Substitutions in a nanobody modelled against an Acidobacteriota DUF1801 protein

The starting design was a 115-residue nanobody that found no reliable position on its target, a DUF1801 domain-containing protein from an Acidobacteriota bacterium. All structures and outcomes described here were computed, and none rests on a measured affinity.

Target sequence: MATSSDFEAIFARLRSILAPHSVRLSVKADAPDHYCLEIPLSPKVNKGFPVGWVKIGRGYVSYHFMPVYMFPELRASISQKLRARMQGKSCFNFKVVDEDLFKELEQVTEKGFAIAKDAGYEP

Starting nanobody: QVQLVESGGGLVQAGGSLRLSCAASGFTGGILYVAWYRQAPGKEREWVAAIALIYGSPKYADSVKGRFTISRDNAKNTVYLQMNSLKPEDTAVYYCYVVSGDGYWGQGTQVTVSA

Folding the sequences together gives this model.
């Protein structure tokens, strides 16, 4: 797969979805090919919990967002087009820039963090 | 009002040079990624060159490496693509793409390289 391809564009864009949330979370990875946020330790969270991350792989850029797995109402709200990019219950794979899908993913991410905060997973 | 305006395209003979500009305005946040893409008639848009500003290194598609140079003028908030040793295969509409929170596309500028 081409090393100088859309993947860096996709990574930069998807990282921008997660990065604003770092003010309340732990940044466990911040590298050219991997950005990861964890929910920090608290009375309800007794082990570091990766909640969202983006990583450049060999064949695609993957975006992982655990609230999609954790909260059925969030998962149910995902469009058919975005759901077609899912692998498993919390991972979305992309090979090209698709701003419509990235805007939806941003909305899912905002909603998911809000639900997680209300449920006591975030400070 | 975010705007990206490309300029500098035109008609040039093979072996010639052109310099494309992408003027960025209206951004309130930091720019994380700038790139040039191109699309020839009947073909899919292809990535050409980029700077990931977090990481600082310019990168190029194999087809343009050694001939094209991407650069940036931070004071003018402008991205450039210097295109040397142009070939008819470089004929395309060239677009800039910028990530700053959202991703933004310019409207494109036509480059035509005659034999």
């Amino acid at each position: 797969m081409a090393t100088s391809s859309d993947f860096e564009a996709i990574f930069a864009r998807l990282r921008s979805i997660l990065a604003p949330h770092s003010v309340r979370l732990s940044v466990k990875a911040d590298a050219p090919d991997h950005y990861c946020l964890e929910i920090p330790l608290s009375p309800k969270v007794n082990k570091g919990f990766p909640v969202g991350w983006v990583k450049i792989g060999r064949g695609y850029v993957s975006y992982h967002f655990m609230p999609v797995y954790m909260f059925p109402e969030l998962r149910a709200s995902i469009s058919q087009k975005l759901r077609a990019r899912m692998q498993g219950k919390s991972c979305f794979n992309f090979k090209v820039v698709d701003e419509d899908l990235f805007k939806e993913l941003e909305q899912v991410t905002e909603k998911g963090f809000a639900i997680a905060k209300d449920a006591g997973y975030e400070p | 009002q975010v705007q990206l305006v490309e300029s500098g395209g035109g008609l040039v003979q093979a072996g010639g040079s052109l310099r494309l500009s992408c003027a960025a305005s209206g951004f309130t946040g930091g720019i994380l990624y700038v790139a040039w893409y191109r699309q020839a008639p009947g073909k899919e848009r292809e990535w050409v060159a980029a700077i990931a500003l977090i990481y600082g290194s310019p990168k190029y598609a194999d087809s343009v490496k050694g001939r094209f140079t991407i650069s940036r003028d931070n004071a003018k908030n402008t991205v450039y693509l210097q295109m040397n040793s142009l070939k008819p295969e470089d004929t395309a509409v060239y677009y800039c793409y910028v990530v700053s929170g959202d991703g933004y596309w310019g409207q494109g500028t036509q480059v035509t390289v005659s034999a």

Residues were numbered sequentially along each chain, without an antibody numbering scheme. Each variant was made from, and compared with, the best design up to that point, called the reference. Substitutions always refer to the nanobody.

The first variant carried G29S in CDR1, where the glycine's contacts could not be assigned without a settled pose. The substitution was predicted to be beneficial, and the variant became the reference. Although the nanobody now had a defined pose, S29 made no consistent contact with the target. Serine allows less backbone freedom than glycine and may have steadied the loop, but the contacts offered no direct explanation.

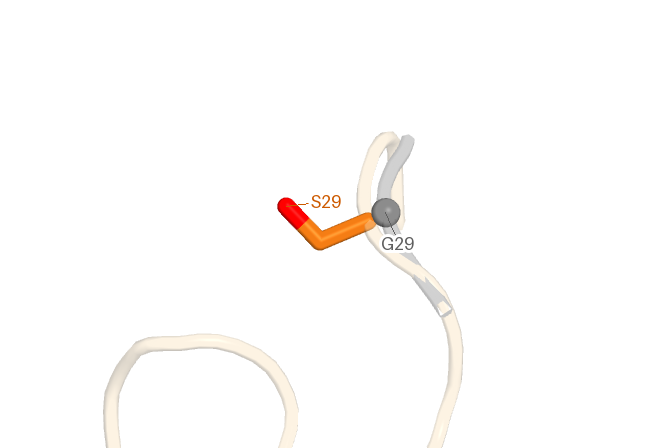
G29S, with no target residue near enough to draw; close-ups show the old side chain in gray, the new one in orange and target residues in blue. In every panel, a dashed line is a polar contact in that particular model; some don't hold up in repeat predictions, and the text doesn't count them.

A50Y replaced a CDR2 alanine that had no regular contact with the target. The result was a large predicted loss. The complex could no longer be modelled with confidence, possibly because an aromatic ring needed more room than this position offered.

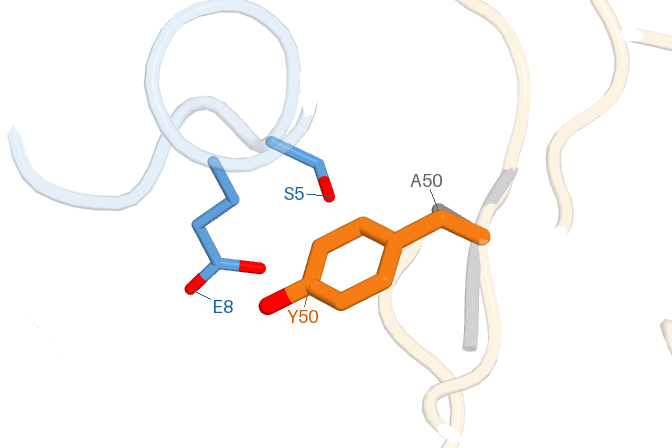
A50Y laid onto the earlier pose, with target S5 and E8.

In CDR3, D102G removed an aspartate that formed a salt bridge with target R13 but also lay near the like charge of target E106. This was expected to enhance affinity and was carried forward alongside G29S. G102 only grazed R13, and the backbone of nanobody G101 lost its hydrogen bond to that arginine, while nanobody Y55 gained one to the backbone of target A31. Relief from charge repulsion, or from having to accommodate a side chain at all, may have outweighed the lost salt bridge.

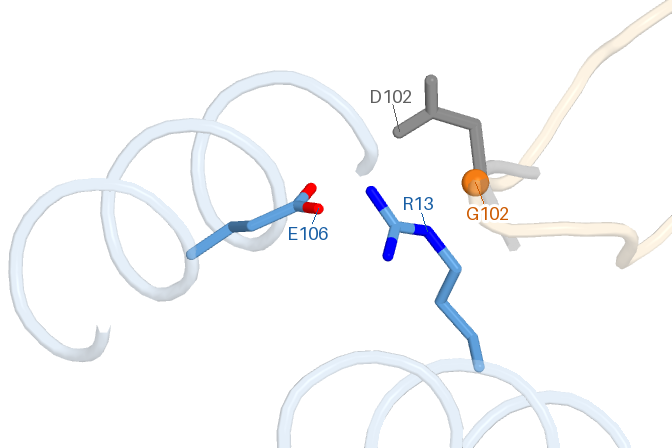
D102G, with target R13 and E106.

G102L then put a branched hydrophobic side chain in place of this glycine and its light contact with target R13. It was predicted to be strongly deleterious. No dependable pose remained, suggesting that leucine was too bulky for the site or that the loop needed the flexibility of glycine.

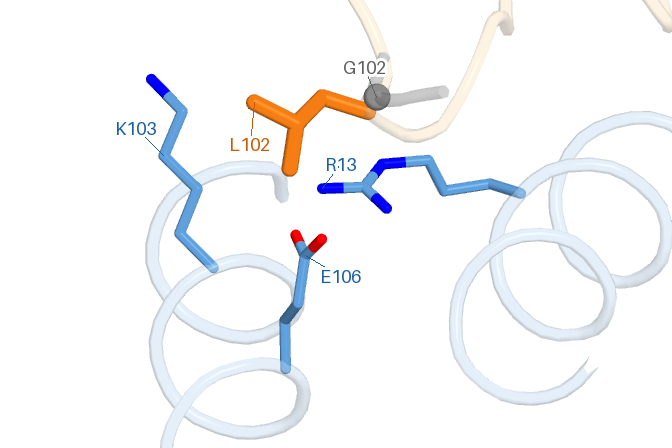
G102L laid onto the earlier pose, with target R13, K103 and E106.

Y97F removed the hydroxyl from a CDR3 tyrosine that packed against target A9, V97 and E99 and hydrogen-bonded to E99. A large predicted loss followed. The phenylalanine still rested on A9 and V97 but no longer engaged E99, which instead bonded to the backbone of nanobody G103. Since the two side chains differ only by the hydroxyl, its bond to the glutamate was probably a key anchor.

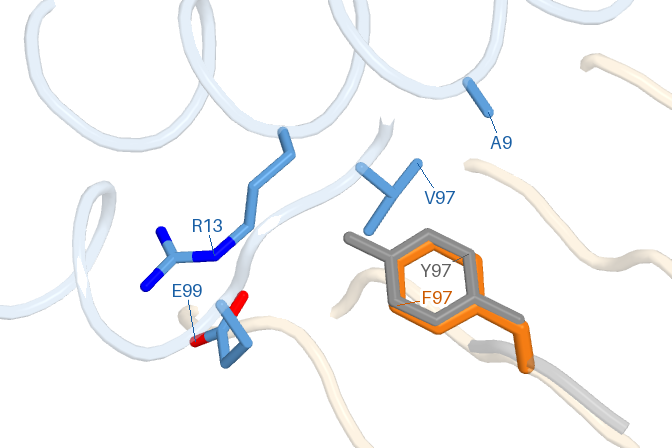
Y97F, with target A9, R13, V97 and E99.

Y97L exchanged the same tyrosine, still bonded to target E99 in the reference, for an aliphatic residue. This was expected to reduce affinity sharply. The nanobody's placement became uncertain, consistent with leucine supplying neither the hydrogen bond nor the reach and flat surface of the ring.

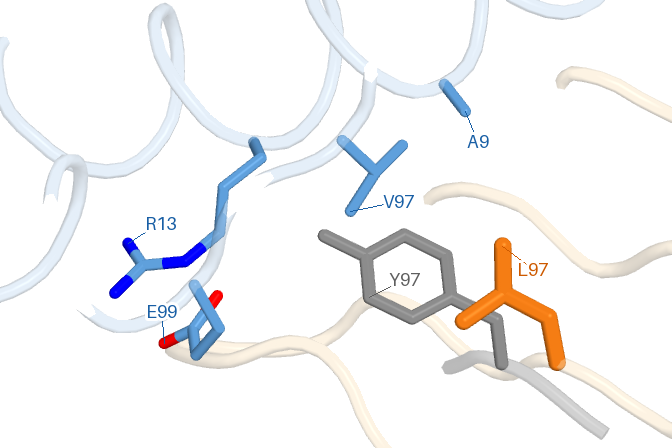
Y97L, with target A9, R13, V97 and E99.

A52R introduced a long, positive side chain into CDR2, where the alanine had just brushed target E8. The substitution was predicted to be deleterious. R52 packed against E8, formed a salt bridge with it and hydrogen-bonded to the backbone of target P32, yet nanobody Y55 lost its bond to the backbone of target A31. The arginine may have made its new contacts at the expense of a better-placed neighbour.

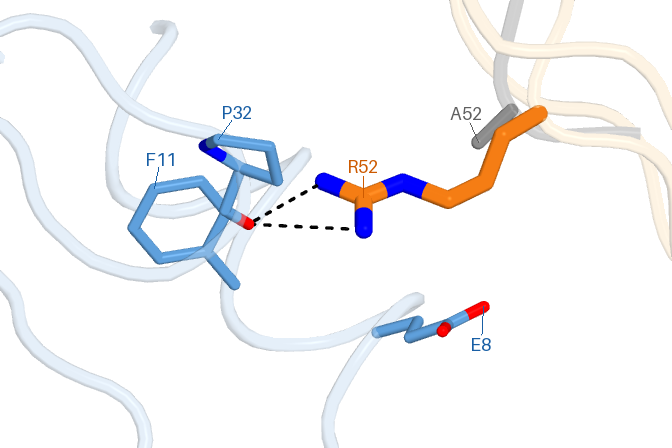
A52R, with target E8, F11 and P32.

A52N replaced that alanine, at the edge of target E8, with a short, neutral amide. It gave a predicted gain, and the new reference carried G29S+A52N+D102G. N52 itself had no lasting contact with the target, but nanobody Y55 now packed against target R15. Taken with the arginine variant, this suggested that position 52 mattered mainly through its influence on how Y55 was seated.

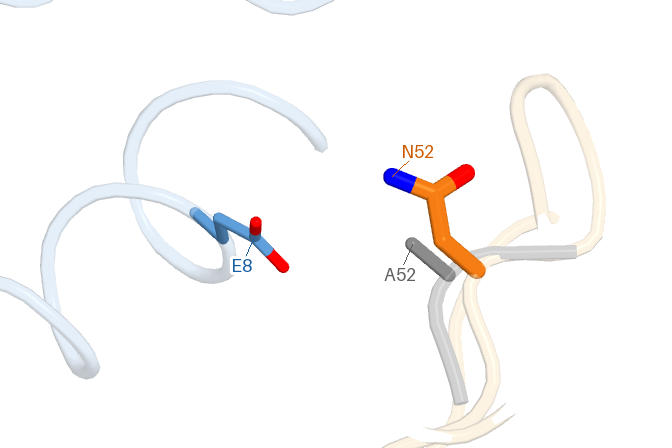
A52N, with target E8.

V34I added a methyl group to a CDR1 valine that did not consistently touch the target. The change was predicted to be neutral and was not retained. Isoleucine likewise stayed off the target, so this conservative exchange probably left the binding surface much as it was.

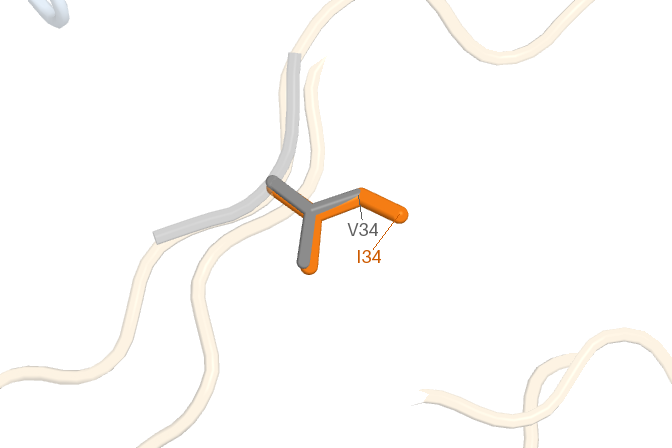
V34I, with no target residue near enough to draw.

S100A removed the hydroxyl of a CDR3 serine with no stable partner on the target. Predicted affinity was essentially unchanged, and the reference kept its serine. The alanine found no partner either, and the hydroxyl appeared to be dispensable.

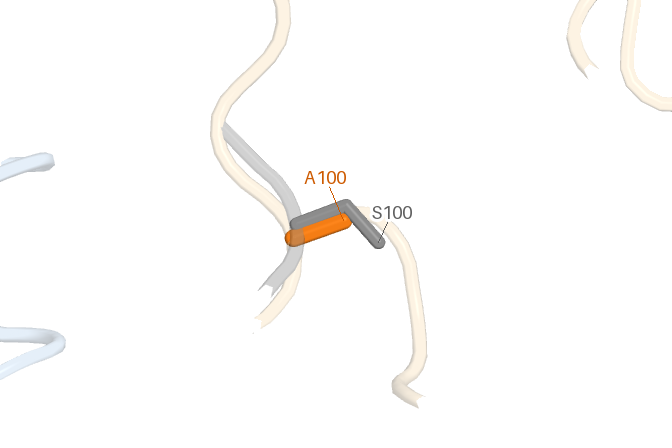
S100A, with no target residue near enough to draw.

Y33M altered a CDR1 tyrosine that lay against the helical target residues E8, A9 and A12. It was expected to reduce affinity. Methionine kept the contacts with E8 and A9 but not A12. In CDR2, I54 and Y55 also stopped packing against target R15, and Y55 lost its hydrogen bond to it. The broad, rigid ring seemed to cover the helix, and to support the adjacent loop, better than a flexible chain could.

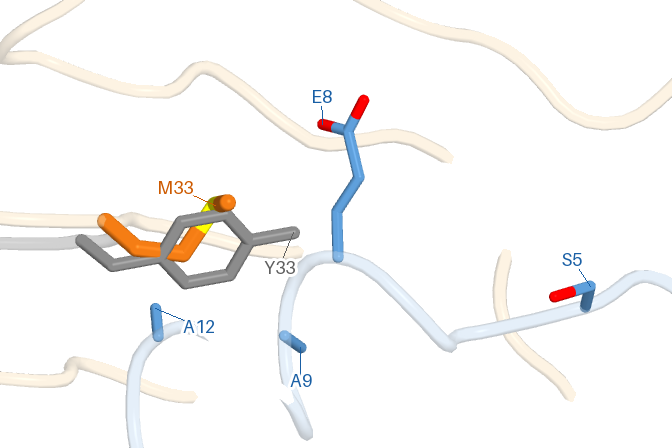
Y33M, with target S5, E8, A9 and A12.

Y55R replaced the CDR2 tyrosine that packed against target R15, A31 and P32 and hydrogen-bonded to R15, D30 and the A31 backbone. The outcome was a predicted loss. R55 retained only the packing on P32, and nanobody I54 came away from R15, although nanobody Y33 gained a bond to the backbone of target S5. Arginine formed no salt bridge with D30, and its charge was probably ill suited to a place beside R15.

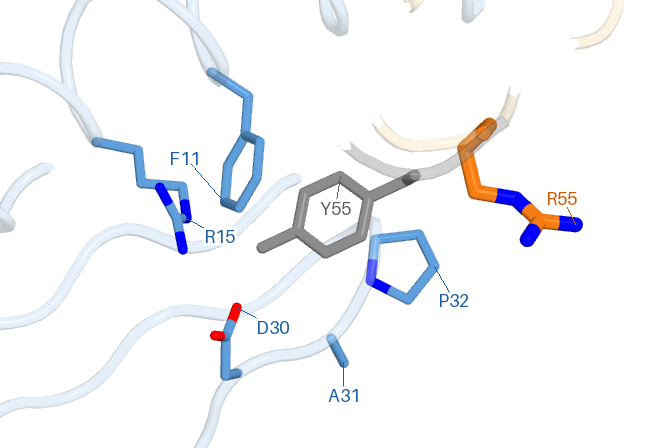
Y55R, with target F11, R15, D30, A31 and P32.

K59N shortened and neutralized a CDR2 lysine that lay along target E8 and formed a salt bridge with it. The variant was predicted to be severely deleterious. It had no well-defined pose, which suggested that the ion pair helped to orient the nanobody and that asparagine lacked the length and charge to stand in.

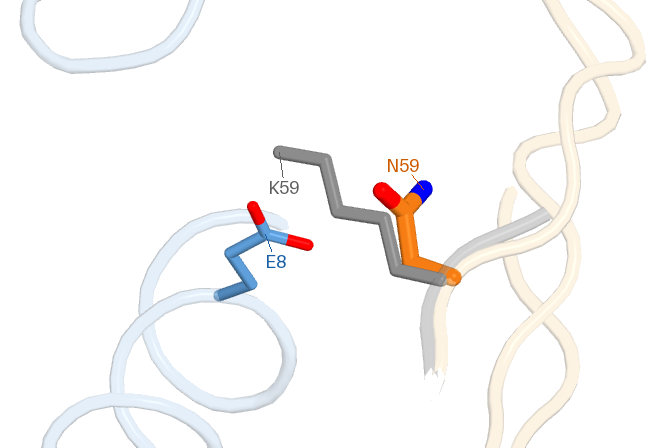
K59N laid onto the earlier pose, with target E8.

G103N added a side chain to a CDR3 glycine in marginal contact with target R13 and E99. A marked reduction in affinity was expected. The model no longer settled on a binding position. The loop may have passed too close to the target to admit an amide, or may have needed a backbone shape that favors glycine.

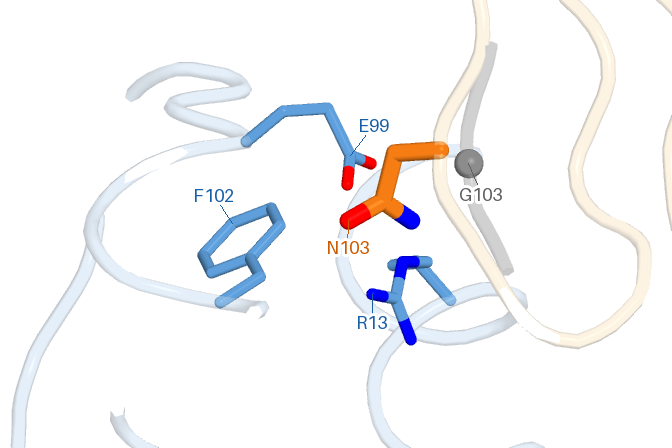
G103N laid onto the earlier pose, with target R13, E99 and F102.

G102H placed an imidazole ring on the preceding glycine, which skimmed target R13. This produced a large predicted loss. H102 hydrogen-bonded to target E106, but the nanobody shifted on the target. As with leucine, a bulky side chain seemed incompatible with the reference arrangement, and one new bond did not compensate.

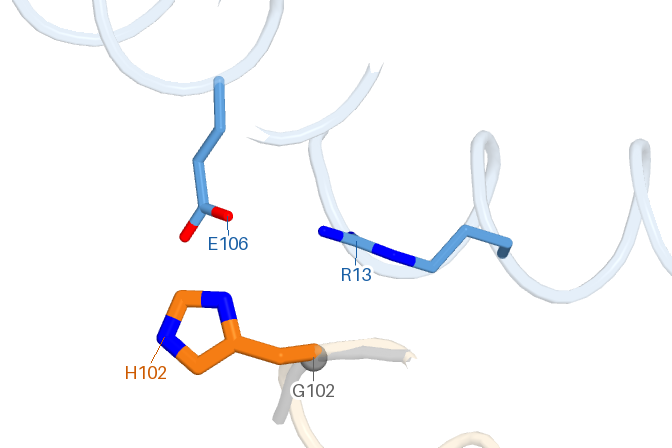
G102H, with target R13 and E106.

G102D restored the original aspartate in place of the same lightly contacting glycine, now with N52 present. The reversion was predicted to be deleterious. The salt bridge with target R13 returned, and the backbone of nanobody G101 bonded to target R13 and S16, but the carboxylate sat near both target E99 and E106. Repulsion probably contributed, although the leucine and histidine results implied that this position also favored glycine for reasons of space or loop shape.

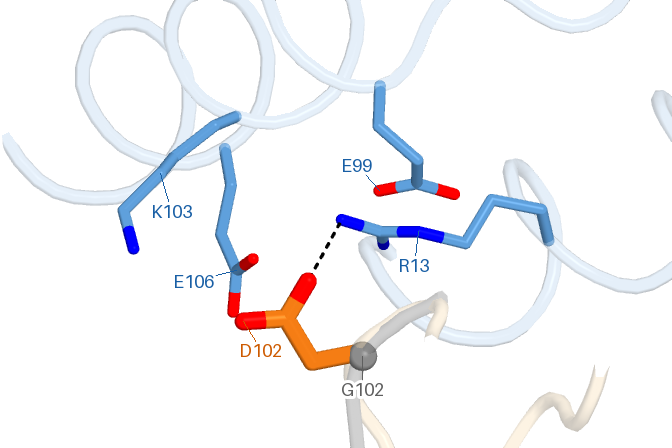
G102D, with target R13, E99, K103 and E106.

Y97K offered a positive charge in place of the tyrosine, which in this reference packed against target V97 and E99 and hydrogen-bonded to the latter. Affinity was expected to fall steeply. Although lysine could in principle pair with the glutamate, no credible pose emerged. Together, the phenylalanine, leucine and lysine variants suggested that the site required both a ring and a precisely placed hydrogen-bond donor.

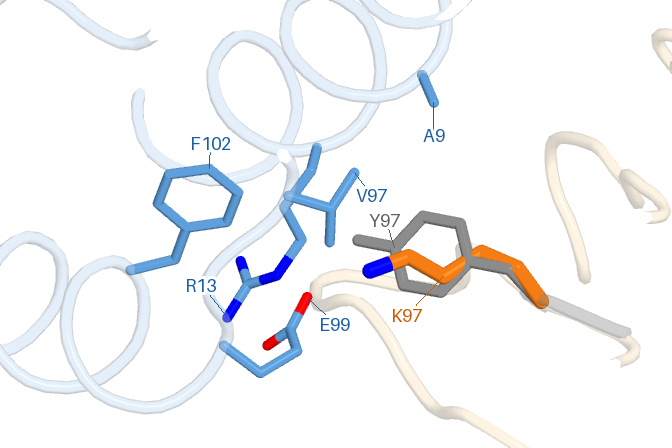
Y97K laid onto the earlier pose, with target A9, R13, V97, E99 and F102.

Y33N put a small polar residue in place of the ring covering target E8, A9 and A12. It was predicted to be strongly deleterious. The nanobody lost its defined placement, whereas the methionine variant had kept one. This fitted a need for broad, largely nonpolar coverage of the two target alanines, which methionine met in part and asparagine hardly at all.

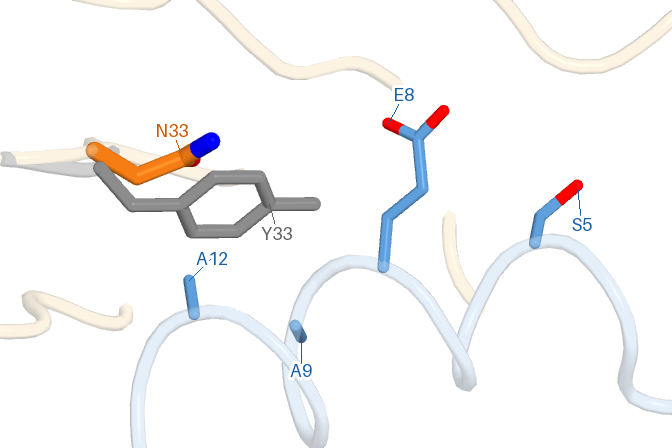
Y33N laid onto the earlier pose, with target S5, E8, A9 and A12.

The best design overall was G29S+A52N+D102G. It represented a large predicted gain over the start, although its interface was modelled with only moderate confidence. None of the three new residues made substantial contact with the target, so they probably acted by helping existing side chains to settle against it.

Final nanobody: QVQLVESGGGLVQAGGSLRLSCAASGFTSGILYVAWYRQAPGKEREWVAAINLIYGSPKYADSVKGRFTISRDNAKNTVYLQMNSLKPEDTAVYYCYVVSGGGYWGQGTQVTVSA

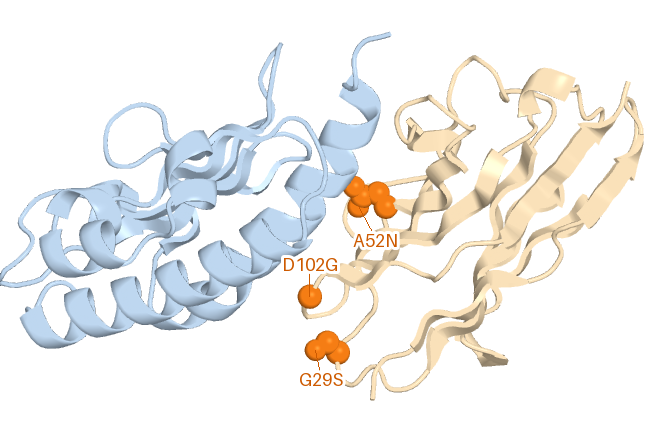
The final complex, with the target in pale blue, the nanobody in pale orange and side chains that differ from the start as orange spheres.

The predictions favored a binder that covered the helical target surface from S5 to R15 and held on at either side, at D30 to P32 and at V97 and E99. Three nanobody tyrosines carried much of this interface: Y33 lay across target E8, A9 and A12, Y55 combined packing with hydrogen bonds around target R15, D30 and A31, and Y97 bonded to target E99. A long, positive side chain at nanobody position 59 suited target E8. Further contacts, not tested by substitution, came from nanobody I54 on target R15, nanobody V99 on target A12 and R13, and the framework residues Y37, W47 and W105 on target D6, S5 and V97, respectively.

Around these anchors, the predictions favored serine at nanobody position 29, alanine at 50, asparagine at 52 and glycine at both 102 and 103, while tolerating conservative changes at 34 and 100. They disfavored replacing any of the three tyrosines or the lysine, adding bulk at 50 or at the CDR3 glycines, and placing a negative charge near target E99 and E106. They also argued against adding a salt bridge for its own sake, since both R52 and D102 formed one and both were predicted to bind less well than a smaller, uncharged residue.